Student: The target is an RrF2 family transcriptional regulator from Thomasclavelia ramosa.

Its sequence is: MNLKMSTCYAIRIIIYLSEKECLISSKELSKKLIIPQGYLFKVLKILQDKDFVDSYIGAGGGFILKKDPRDIVVFDIVDATEISERANNWLENREYQENQVAAINKARCFYTQLQVCVDDMLKRMTVQDLIEIGAD

The starting binder is: DDEDSEEFDYMLRLMEQFLEAAIEALRNGGSISPQVVIDFLTIFFALKKWFEKNIENITEEQIEQLARVLELFQELLSL

Modelled complex:
Amino acid sequence: MNLKMSTCYAIRIIIYLSEKECLISSKELSKKLIIPQGYLFKVLKILQDKDFVDSYIGAGGGFILKKDPRDIVVFDIVDATEISERANNWLENREYQENQVAAINKARCFYTQLQVCVDDMLKRMTVQDLIEIGAD
Amino acid sequence: DDEDSEEFDYMLRLMEQFLEAAIEALRNGGSISPQVVIDFLTIFFALKKWFEKNIENITEEQIEQLARVLELFQELLSL
């Protein structure tokens, strides 16, 4: 499963569930959000394990948002679905040739600050904010 | 190489466009669409992969593009 795809699917699932406010089947989620079934169940398990979503078995069963959209910070969805660490080996000290070091360090600095900006934006946003933005 | 440099340029220009659109929306009293946020995040994750492959060959021009994106993002967050 591609980590970027699972994050995108998770956000789509949570927005859809928050707008519907009722039990939604996996077939409806797959069809409406255009998410392949295999990926859907993997993402739903992550969301269920992190207490974003409840599931109910049987006829008329499905999935429903467990938390109020006003209480779901977007950063928490991203954090829950990101299996690998946000930092990677190119941000670590590696041996580079001396003529590369200044440029590499500048790039690391700007990327790190960009990551802080992305995180800060996501920490300020709730699912409710995304619902209101989409309605506009 | 040329394909990697073109990919970087494309990603950074899209990020700039998304940030500029977001800034304009907020300044006009509007809001940022969920699709714009999702698209920006998709590109940002792709940029991470690009750096894993290409950081050793980063150019000053590419560093300047990063700085420009960062300035736009900082402007957005100030609103």
């Amino acid at each position: 499963m591609n980590l970027k795809m699972s994050t995108c699917y998770a956000i789509r699932i949570i927005i859809y569930l928050s707008e519907k406010e009722c039990l939604i089947s996996s077939k409806e989620l797959s069809k409406k959000l255009i998410i392949p079934q295999g990926y859907l169940f993997k993402v739903l398990k992550i969301l269920q394990d992190k207490d974003f979503v409840d599931s109910y078995i049987g006829a008329g069963g499905g999935f429903i948002l467990k938390k109020d959209p006003r209480d779901i910070v977007v950063f928490d969805i991203v954090d829950a679905t990101e299996i690998s660490e946000r930092a990677n080996n190119w941000l670590e000290n590696r041996e580079y040739q001396e003529n590369q070091v200044a440029a590499i360090n500048k790039a690391r600095c700007f990327y790190t600050q960009l990551q802080v900006c992305v995180d800060d934006m996501l920490k300020r946003m709730t699912v409710q904010d995304l619902i209101e933005i989409g309605a506009d | 190489d040329d394909e990697d440099s073109e990919e970087f340029d494309y990603m950074l220009r899209l990020m700039e466009q998304f940030l500029e659109a977001a800034i304009e929306a907020l300044r006009n009293g509007g809001s940022i669409s969920p699709q714009v946020v999702i698209d920006f995040l998709t590109i940002f994750f792709a940029l991470k992969k690009w750096f894993e492959k290409n950081i050793e060959n980063i150019t000053e021009e590419q560093i300047e593009q990063l700085a420009r994106v960062l300035e736009l993002f900082q402007e957005l967050l100030s609103l």

Tutor: All the structures and binding changes we discuss are computational predictions, not experimental observations.

Student: What happens when the binder takes A46E, I55Q and I63E?

Tutor: This mutant is expected to be a weaker binder, so the starting design stays as the template, our best so far. E46 gains a salt bridge to target K4, and Q55 trades packing against target W90 for a hydrogen bond to its backbone. However, E63 largely withdraws from target A103, K106 and F110, where isoleucine rests. Losing that mostly nonpolar contact may outweigh the new polar bonds.

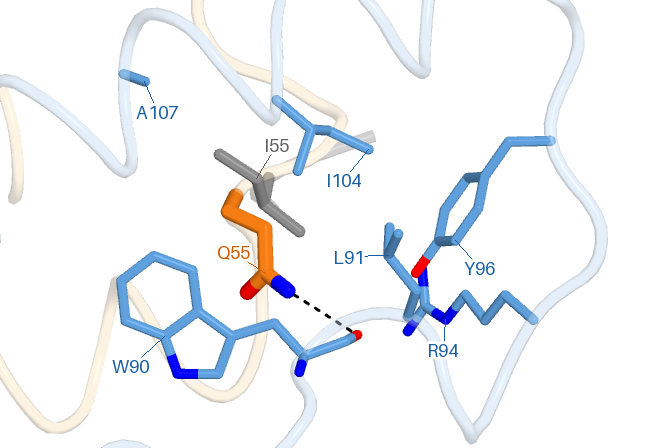
Binder I55Q is shown near target W90 and I104, with the old side chain gray, the new one orange and target residues blue. Dashes in these pictures mark polar contacts in a single prediction; some don't hold up in repeat predictions, and the text doesn't count them.

Student: What about M15R, I55F and L77K?

Tutor: The modelled interface deteriorates sharply. R15 finds no stable partner, although F55 reaches beyond target W90 and I104 to L91, Y96, A107 and R108, and K77 adds a salt bridge to target D120. Meanwhile, binder L47, I58 and I63 lose their respective contacts with target Y111, A103 and F110. Those losses may matter more than the gains, but no single substitution can be blamed.

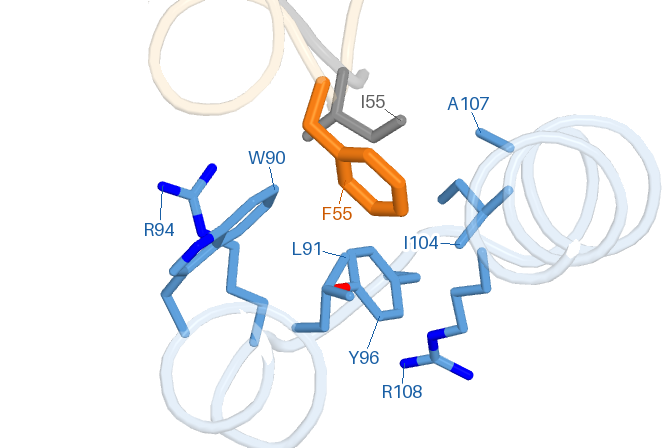
Binder I55F is shown among target W90, L91, Y96, I104, A107 and R108.

Student: How do P34V and L66M fare?

Tutor: Expected affinity is about the same, and the template stays. Binder P34 lies against target L130, I133 and G134, whereas valine keeps L130 and reaches target I15. M66 retains leucine's contact with target F110 but gives up A107. It looks like an even exchange of nonpolar contacts.

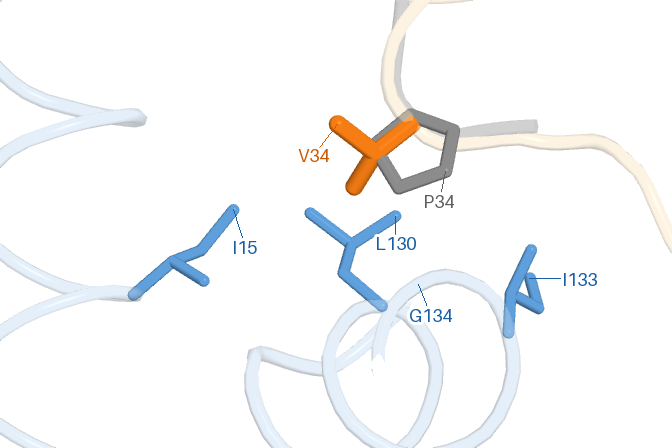
Binder P34V appears with target I15, L130, I133 and G134.

Student: And I32L with Q74K?

Tutor: The modelled interface neither improves nor deteriorates appreciably. At binder loop position 32, either side chain only grazes target I133. In helix 3, K74 turns glutamine's marginal contact with target Q113 into a hydrogen bond, which may be worth little because water competes for such polar groups.

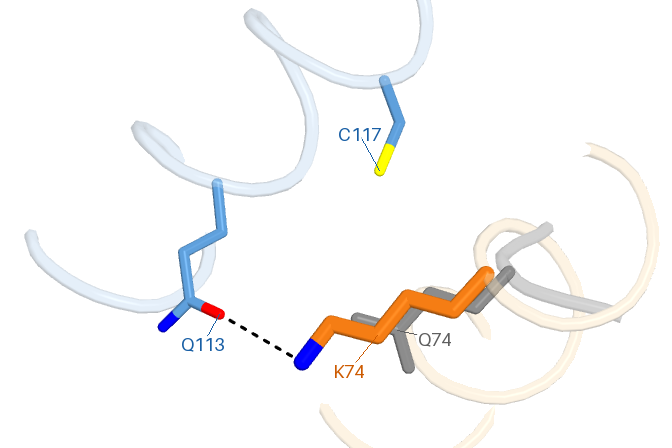
Binder Q74K is drawn beside target Q113 and C117.

Student: What do L47M, F51Q and L77R do?

Tutor: They are expected to reduce affinity. M47 stays against target Y111 and adds a backbone hydrogen bond to it, but Q51 loses phenylalanine's contact with target W90. R77 pairs with target D120 while surrendering leucine's contacts with M121 and R124. My inference is that these polar gains poorly repay the lost aromatic and aliphatic packing.

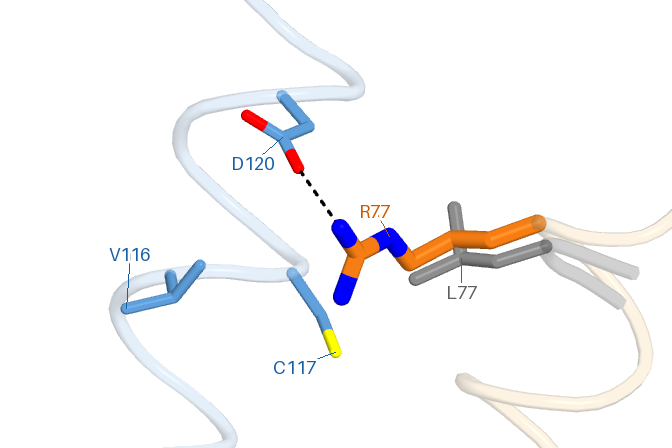
Binder L77R is shown near target V116, C117 and D120, with the old binder overlaid on the new pose.

Student: Suppose I32L and P34V come together?

Tutor: That mutant is expected to bind about as well as the template. L32 again just skims target I133, and V34 again exchanges target I133 and G134 for I15 while holding L130. The binder's region around the start of helix 2 seems tolerant of modest nonpolar substitutions.

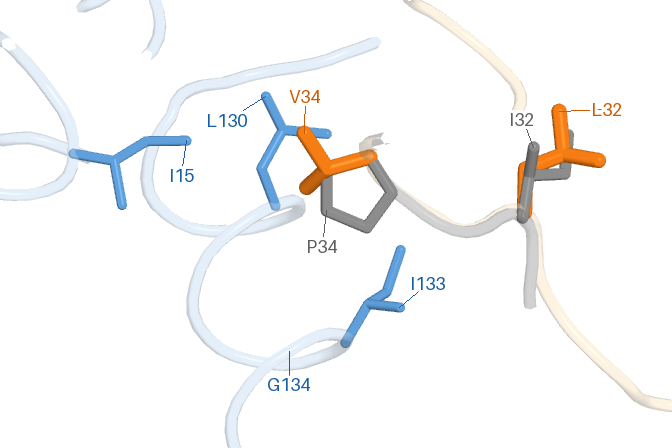
Binder P34V and I32L appear with target I15, L130, I133 and G134.

Student: What comes of I55V and I63V?

Tutor: They are expected to leave affinity essentially unchanged. V55 keeps target W90 but no longer reaches I104, while V63 preserves isoleucine's contacts with target A103, K106 and F110. Compared with the earlier glutamate, this suggests that nonpolar character matters more than exact size at binder position 63.

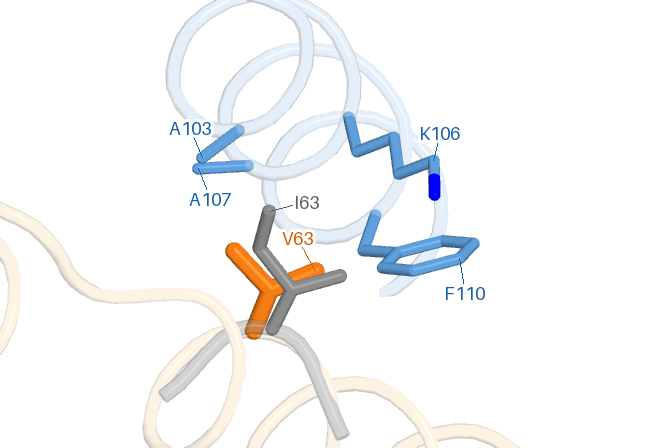
Binder I63V is shown with target A103, K106, A107 and F110.

Student: How about L41F, F44I and L77M?

Tutor: The modelled interface is about as good as before, so none is kept. F41 adds target V78 to leucine's contact with L122. I44 loses target Q115 but keeps Y111, L114 and V118, adding a backbone hydrogen bond to Y111. M77 holds target M121 and lets go of C117 and R124. The gains and losses plausibly cancel.

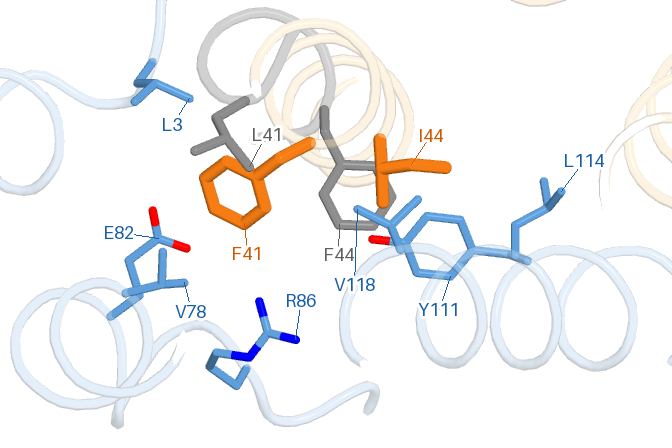
Binder F44I and L41F are drawn with target V78, Y111, L114 and V118.

Student: What is the result for P34A, I38E and L66M?

Tutor: This mutant is expected to be a stronger binder, and it becomes the template. In helix 2, binder I38 lies against target C8 and I11; glutamate keeps C8 and forms a salt bridge with the positively charged target R12. Of their predecessors' partners, A34 retains only target L130 and M66 only target F110.

The new charge pair is the likeliest explanation, especially as L66M has already appeared in a neutral mutant. Still, the substitutions arrive together, so that credit is an inference.

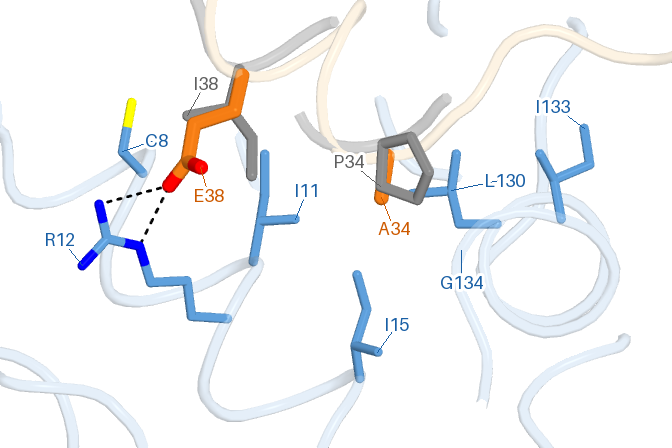
Binder P34A and I38E are shown with target C8, I11, R12, L130 and I133.

Student: On that template, what do F44W and E52K give?

Tutor: They are expected to enhance affinity, and both carry forward into a new template. W44 occupies the same target patch as phenylalanine, made of Y111, L114, Q115 and V118. K52 leans on target W90, as glutamate does. Elsewhere, binder L41 regains target L122 and binder M66 reaches target Y111, though binder M15 and I58 lose contacts.

Tryptophan's larger ring may fill the patch more fully, and lysine may suit the neighbouring aromatic ring, but the unchanged partners leave the cause unsettled.

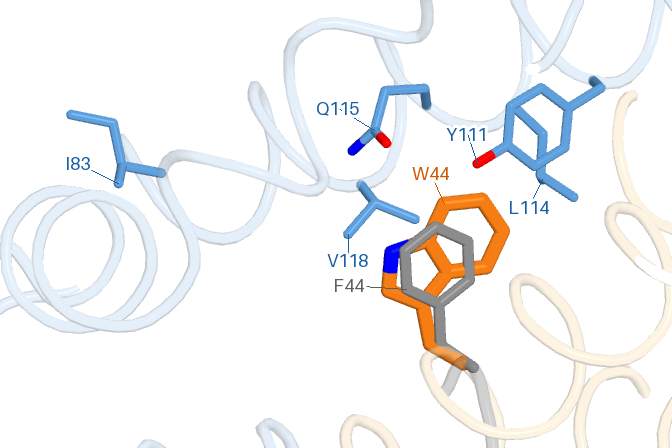
Binder F44W appears among target Y111, L114, Q115 and V118.

Student: What happens with I32L, K48R and I55V?

Tutor: Little change in affinity is expected. In this template, binder K48 forms a salt bridge with target E82 and rests against Y111, and arginine does both too. L32 loosens isoleucine's contact with target M125, while binder position 55 shifts from target A107 to I104. Each substitution conserves the side chain's chemistry, which may explain the tolerance.

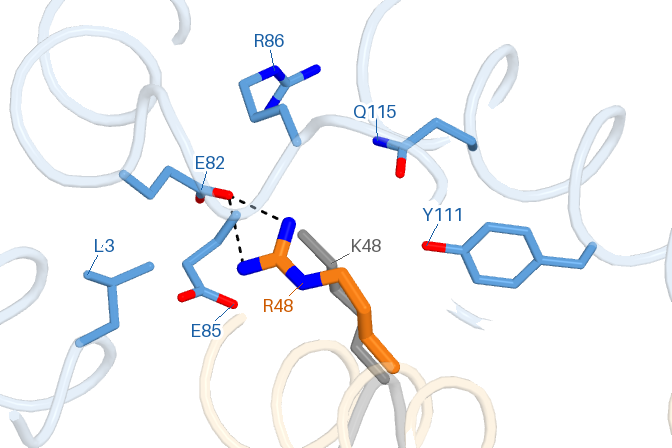
Binder K48R is drawn near target E82, E85, R86 and Y111.

Student: And T42I with F51H?

Tutor: The modelled interface deteriorates. I42 settles against target C8, which threonine only brushes, and H51 keeps target W90 and Y111 while adding A107. These contacts don't explain the decline, although binder L76 does lose target M121. Since glutamine at binder position 51 also appears in a mutant predicted to be weaker, this aromatic site may prefer phenylalanine to anything more polar.

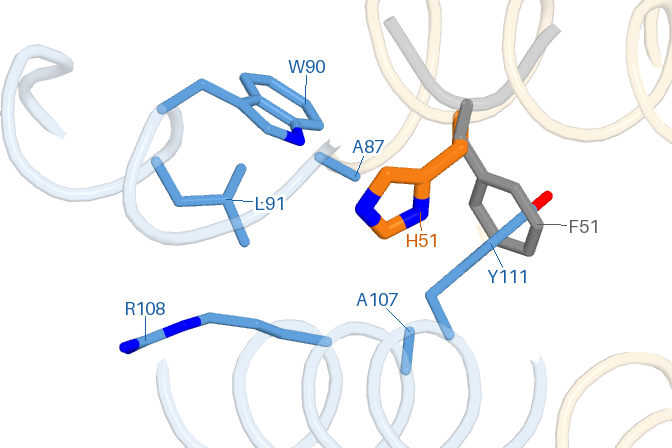
Binder F51H is shown with target W90, A107 and Y111.

Student: Where do L47Y and L70F leave things?

Tutor: The mutant is expected to be neither a stronger nor a weaker binder. Y47 engages target Y111 and L114, where leucine hardly reaches L114, and F70 adds target C117 to F110 and Q113. However, binder I32, W44 and I55 lose target M125, Y111 and A107, respectively. The extra bulk seems merely to redistribute the packing.

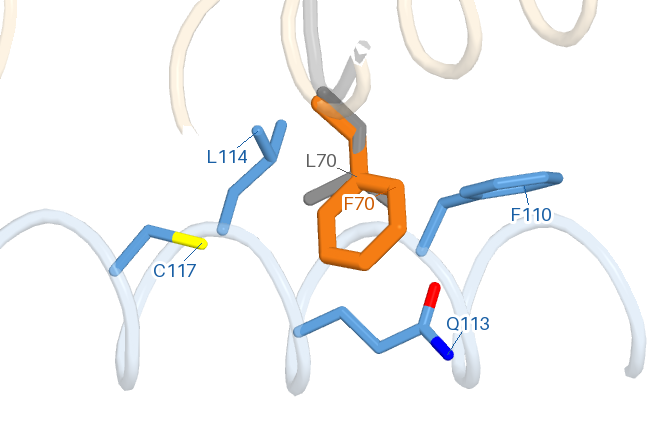
Binder L70F appears beside target F110, Q113, L114 and C117.

Student: What about E38D, L41V and E56R?

Tutor: These are expected to reduce affinity greatly. D38 keeps the negative charge but loses the salt bridge to target R12, probably because it is shorter. V41 falls away from target L122. In the binder's loop, R56 forfeits glutamate's salt bridge to target R94, its packing against Y96 and its backbone hydrogen bond to Q100. Every substitution removes something, so their shares can't be separated.

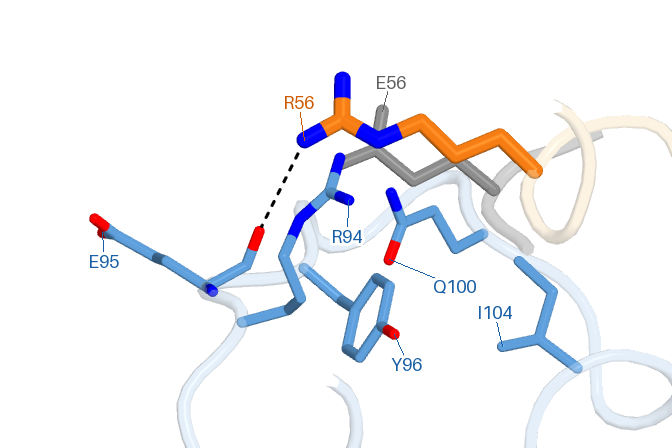
Binder E56R is shown near target R94, Y96, Q100 and I104.

Student: How does the mutant with L41F, E56H and M66Y compare?

Tutor: It is expected to be a weaker binder. F41 extends from target L122 to T7, C8, I11 and V78. But H56 keeps only target Y96, losing R94 and Q100, and Y66 keeps target F110 without Y111. With L41F seen earlier in a neutral mutant, I suspect the loss of binder E56, though the tyrosine may contribute.

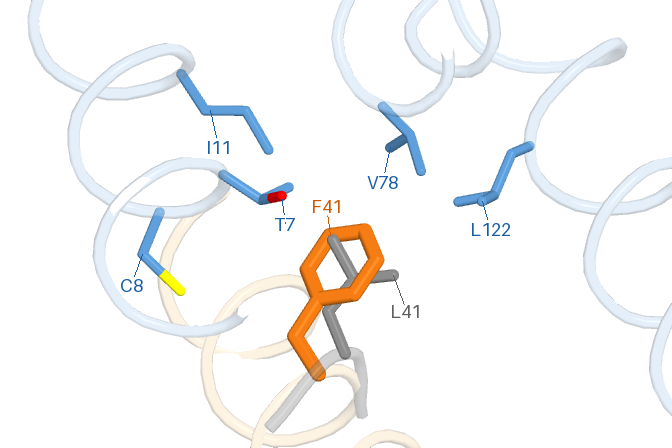
Binder L41F is drawn among target T7, C8, I11, V78 and L122.

Student: What follows from E38L and F45R?

Tutor: Here the modelled interface deteriorates. L38 touches target L130 but cannot form glutamate's salt bridge with R12. Binder F45 lies across target K4, T7 and E82, whereas arginine contacts target L3 and K4, bringing a positive charge near that lysine. Either could hurt, and the result fits a preference for glutamate at binder position 38.

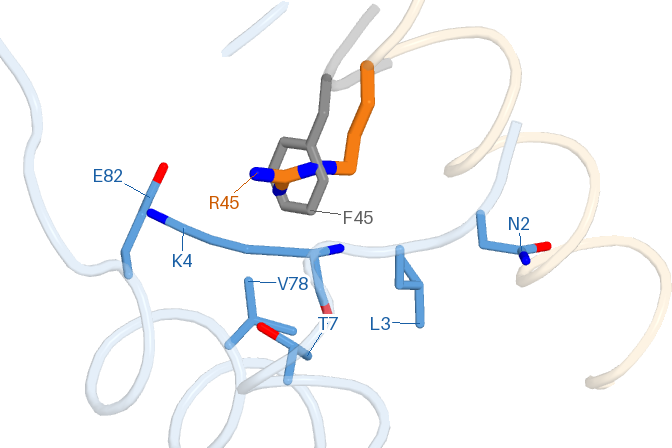
Binder F45R appears with target L3, K4, T7 and E82.

Student: And A46D with K48R?

Tutor: Affinity is expected to hold roughly steady. D46 forms a salt bridge to target K4, where alanine has no lasting contact. R48 preserves lysine's pairing with target E82 and adds a hydrogen bond to Y111. As in the mutant containing A46E, reaching target K4 brings no net predicted benefit, perhaps because pulling the charges from water offsets their attraction.

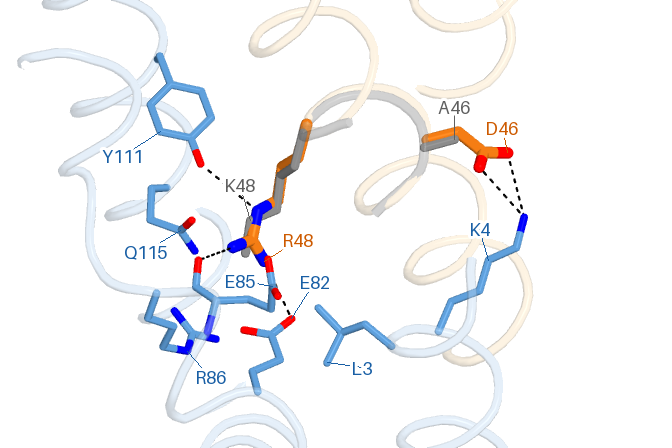
Binder K48R and A46D are shown with target K4, E82 and Y111.

Student: What do E7R and K48R do?

Tutor: The modelled interface stays about level. Binder position 7, in helix 1, has no persistent contact with the target whichever charge it carries. R48 once more reproduces lysine's interactions with target E82 and Y111, suggesting that either positive side chain serves.

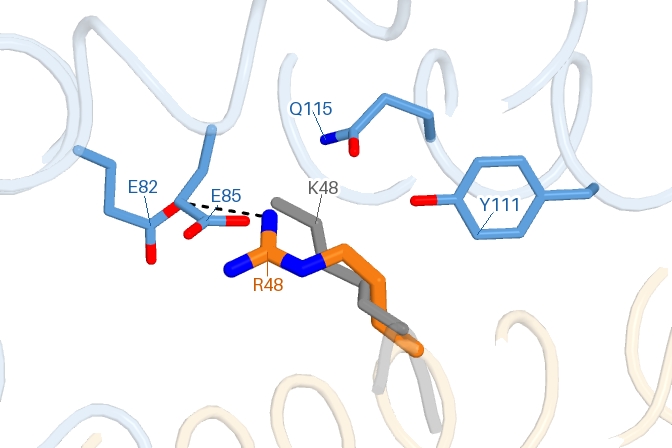
Binder K48R is drawn beside target E82, E85, Y111 and Q115.

Student: Which design is best overall?

Tutor: It is the template carrying P34A, I38E, F44W, E52K and L66M. It is expected to be a much stronger binder than the starting design, and its interface is predicted with confidence.

Its sequence is: DDEDSEEFDYMLRLMEQFLEAAIEALRNGGSISAQVVEDFLTIWFALKKWFKKNIENITEEQIEQMARVLELFQELLSL

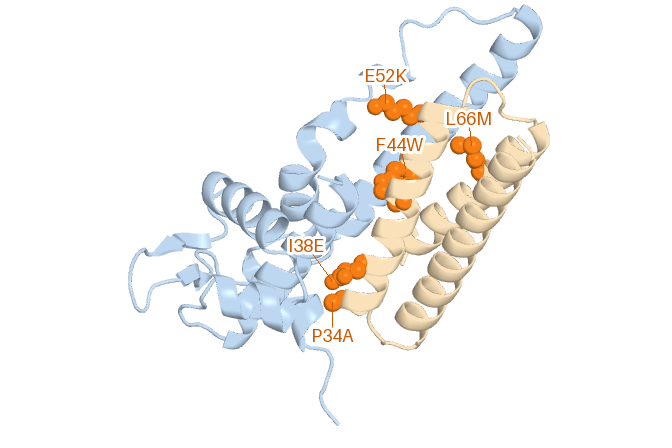
The whole final complex is shown with the target pale blue, the binder pale orange and the side chains that differ from the start as orange spheres.

Student: So what does this target want from a binder?

Tutor: The predictions favor a broad hydrophobic face on binder helices 2 and 3, though preferences at single positions are inferred from combined substitutions. Binder W44 puts a large ring against target Y111, L114 and V118, and binder F51 supplies a nonpolar aromatic for target W90 and Y111. Nonpolar side chains at binder 63, 66 and 70 cover target F110, while binder F73 and L77 cover target C117 and M121.

Around that face, they favor matched charges with enough reach: glutamate at binder 38 for target R12, glutamate at binder 56 for target R94, and lysine or arginine at binder 48 for target E82.

They argue against shortening E38, replacing E56, making position 51 polar, or putting charges at binder 45, 63 or 77. Binder 55 seems best left as isoleucine or valine, and binder 41 no smaller than leucine. Above all, the predictions favor preserving existing packing over trading it for an extra salt bridge or a bulkier side chain.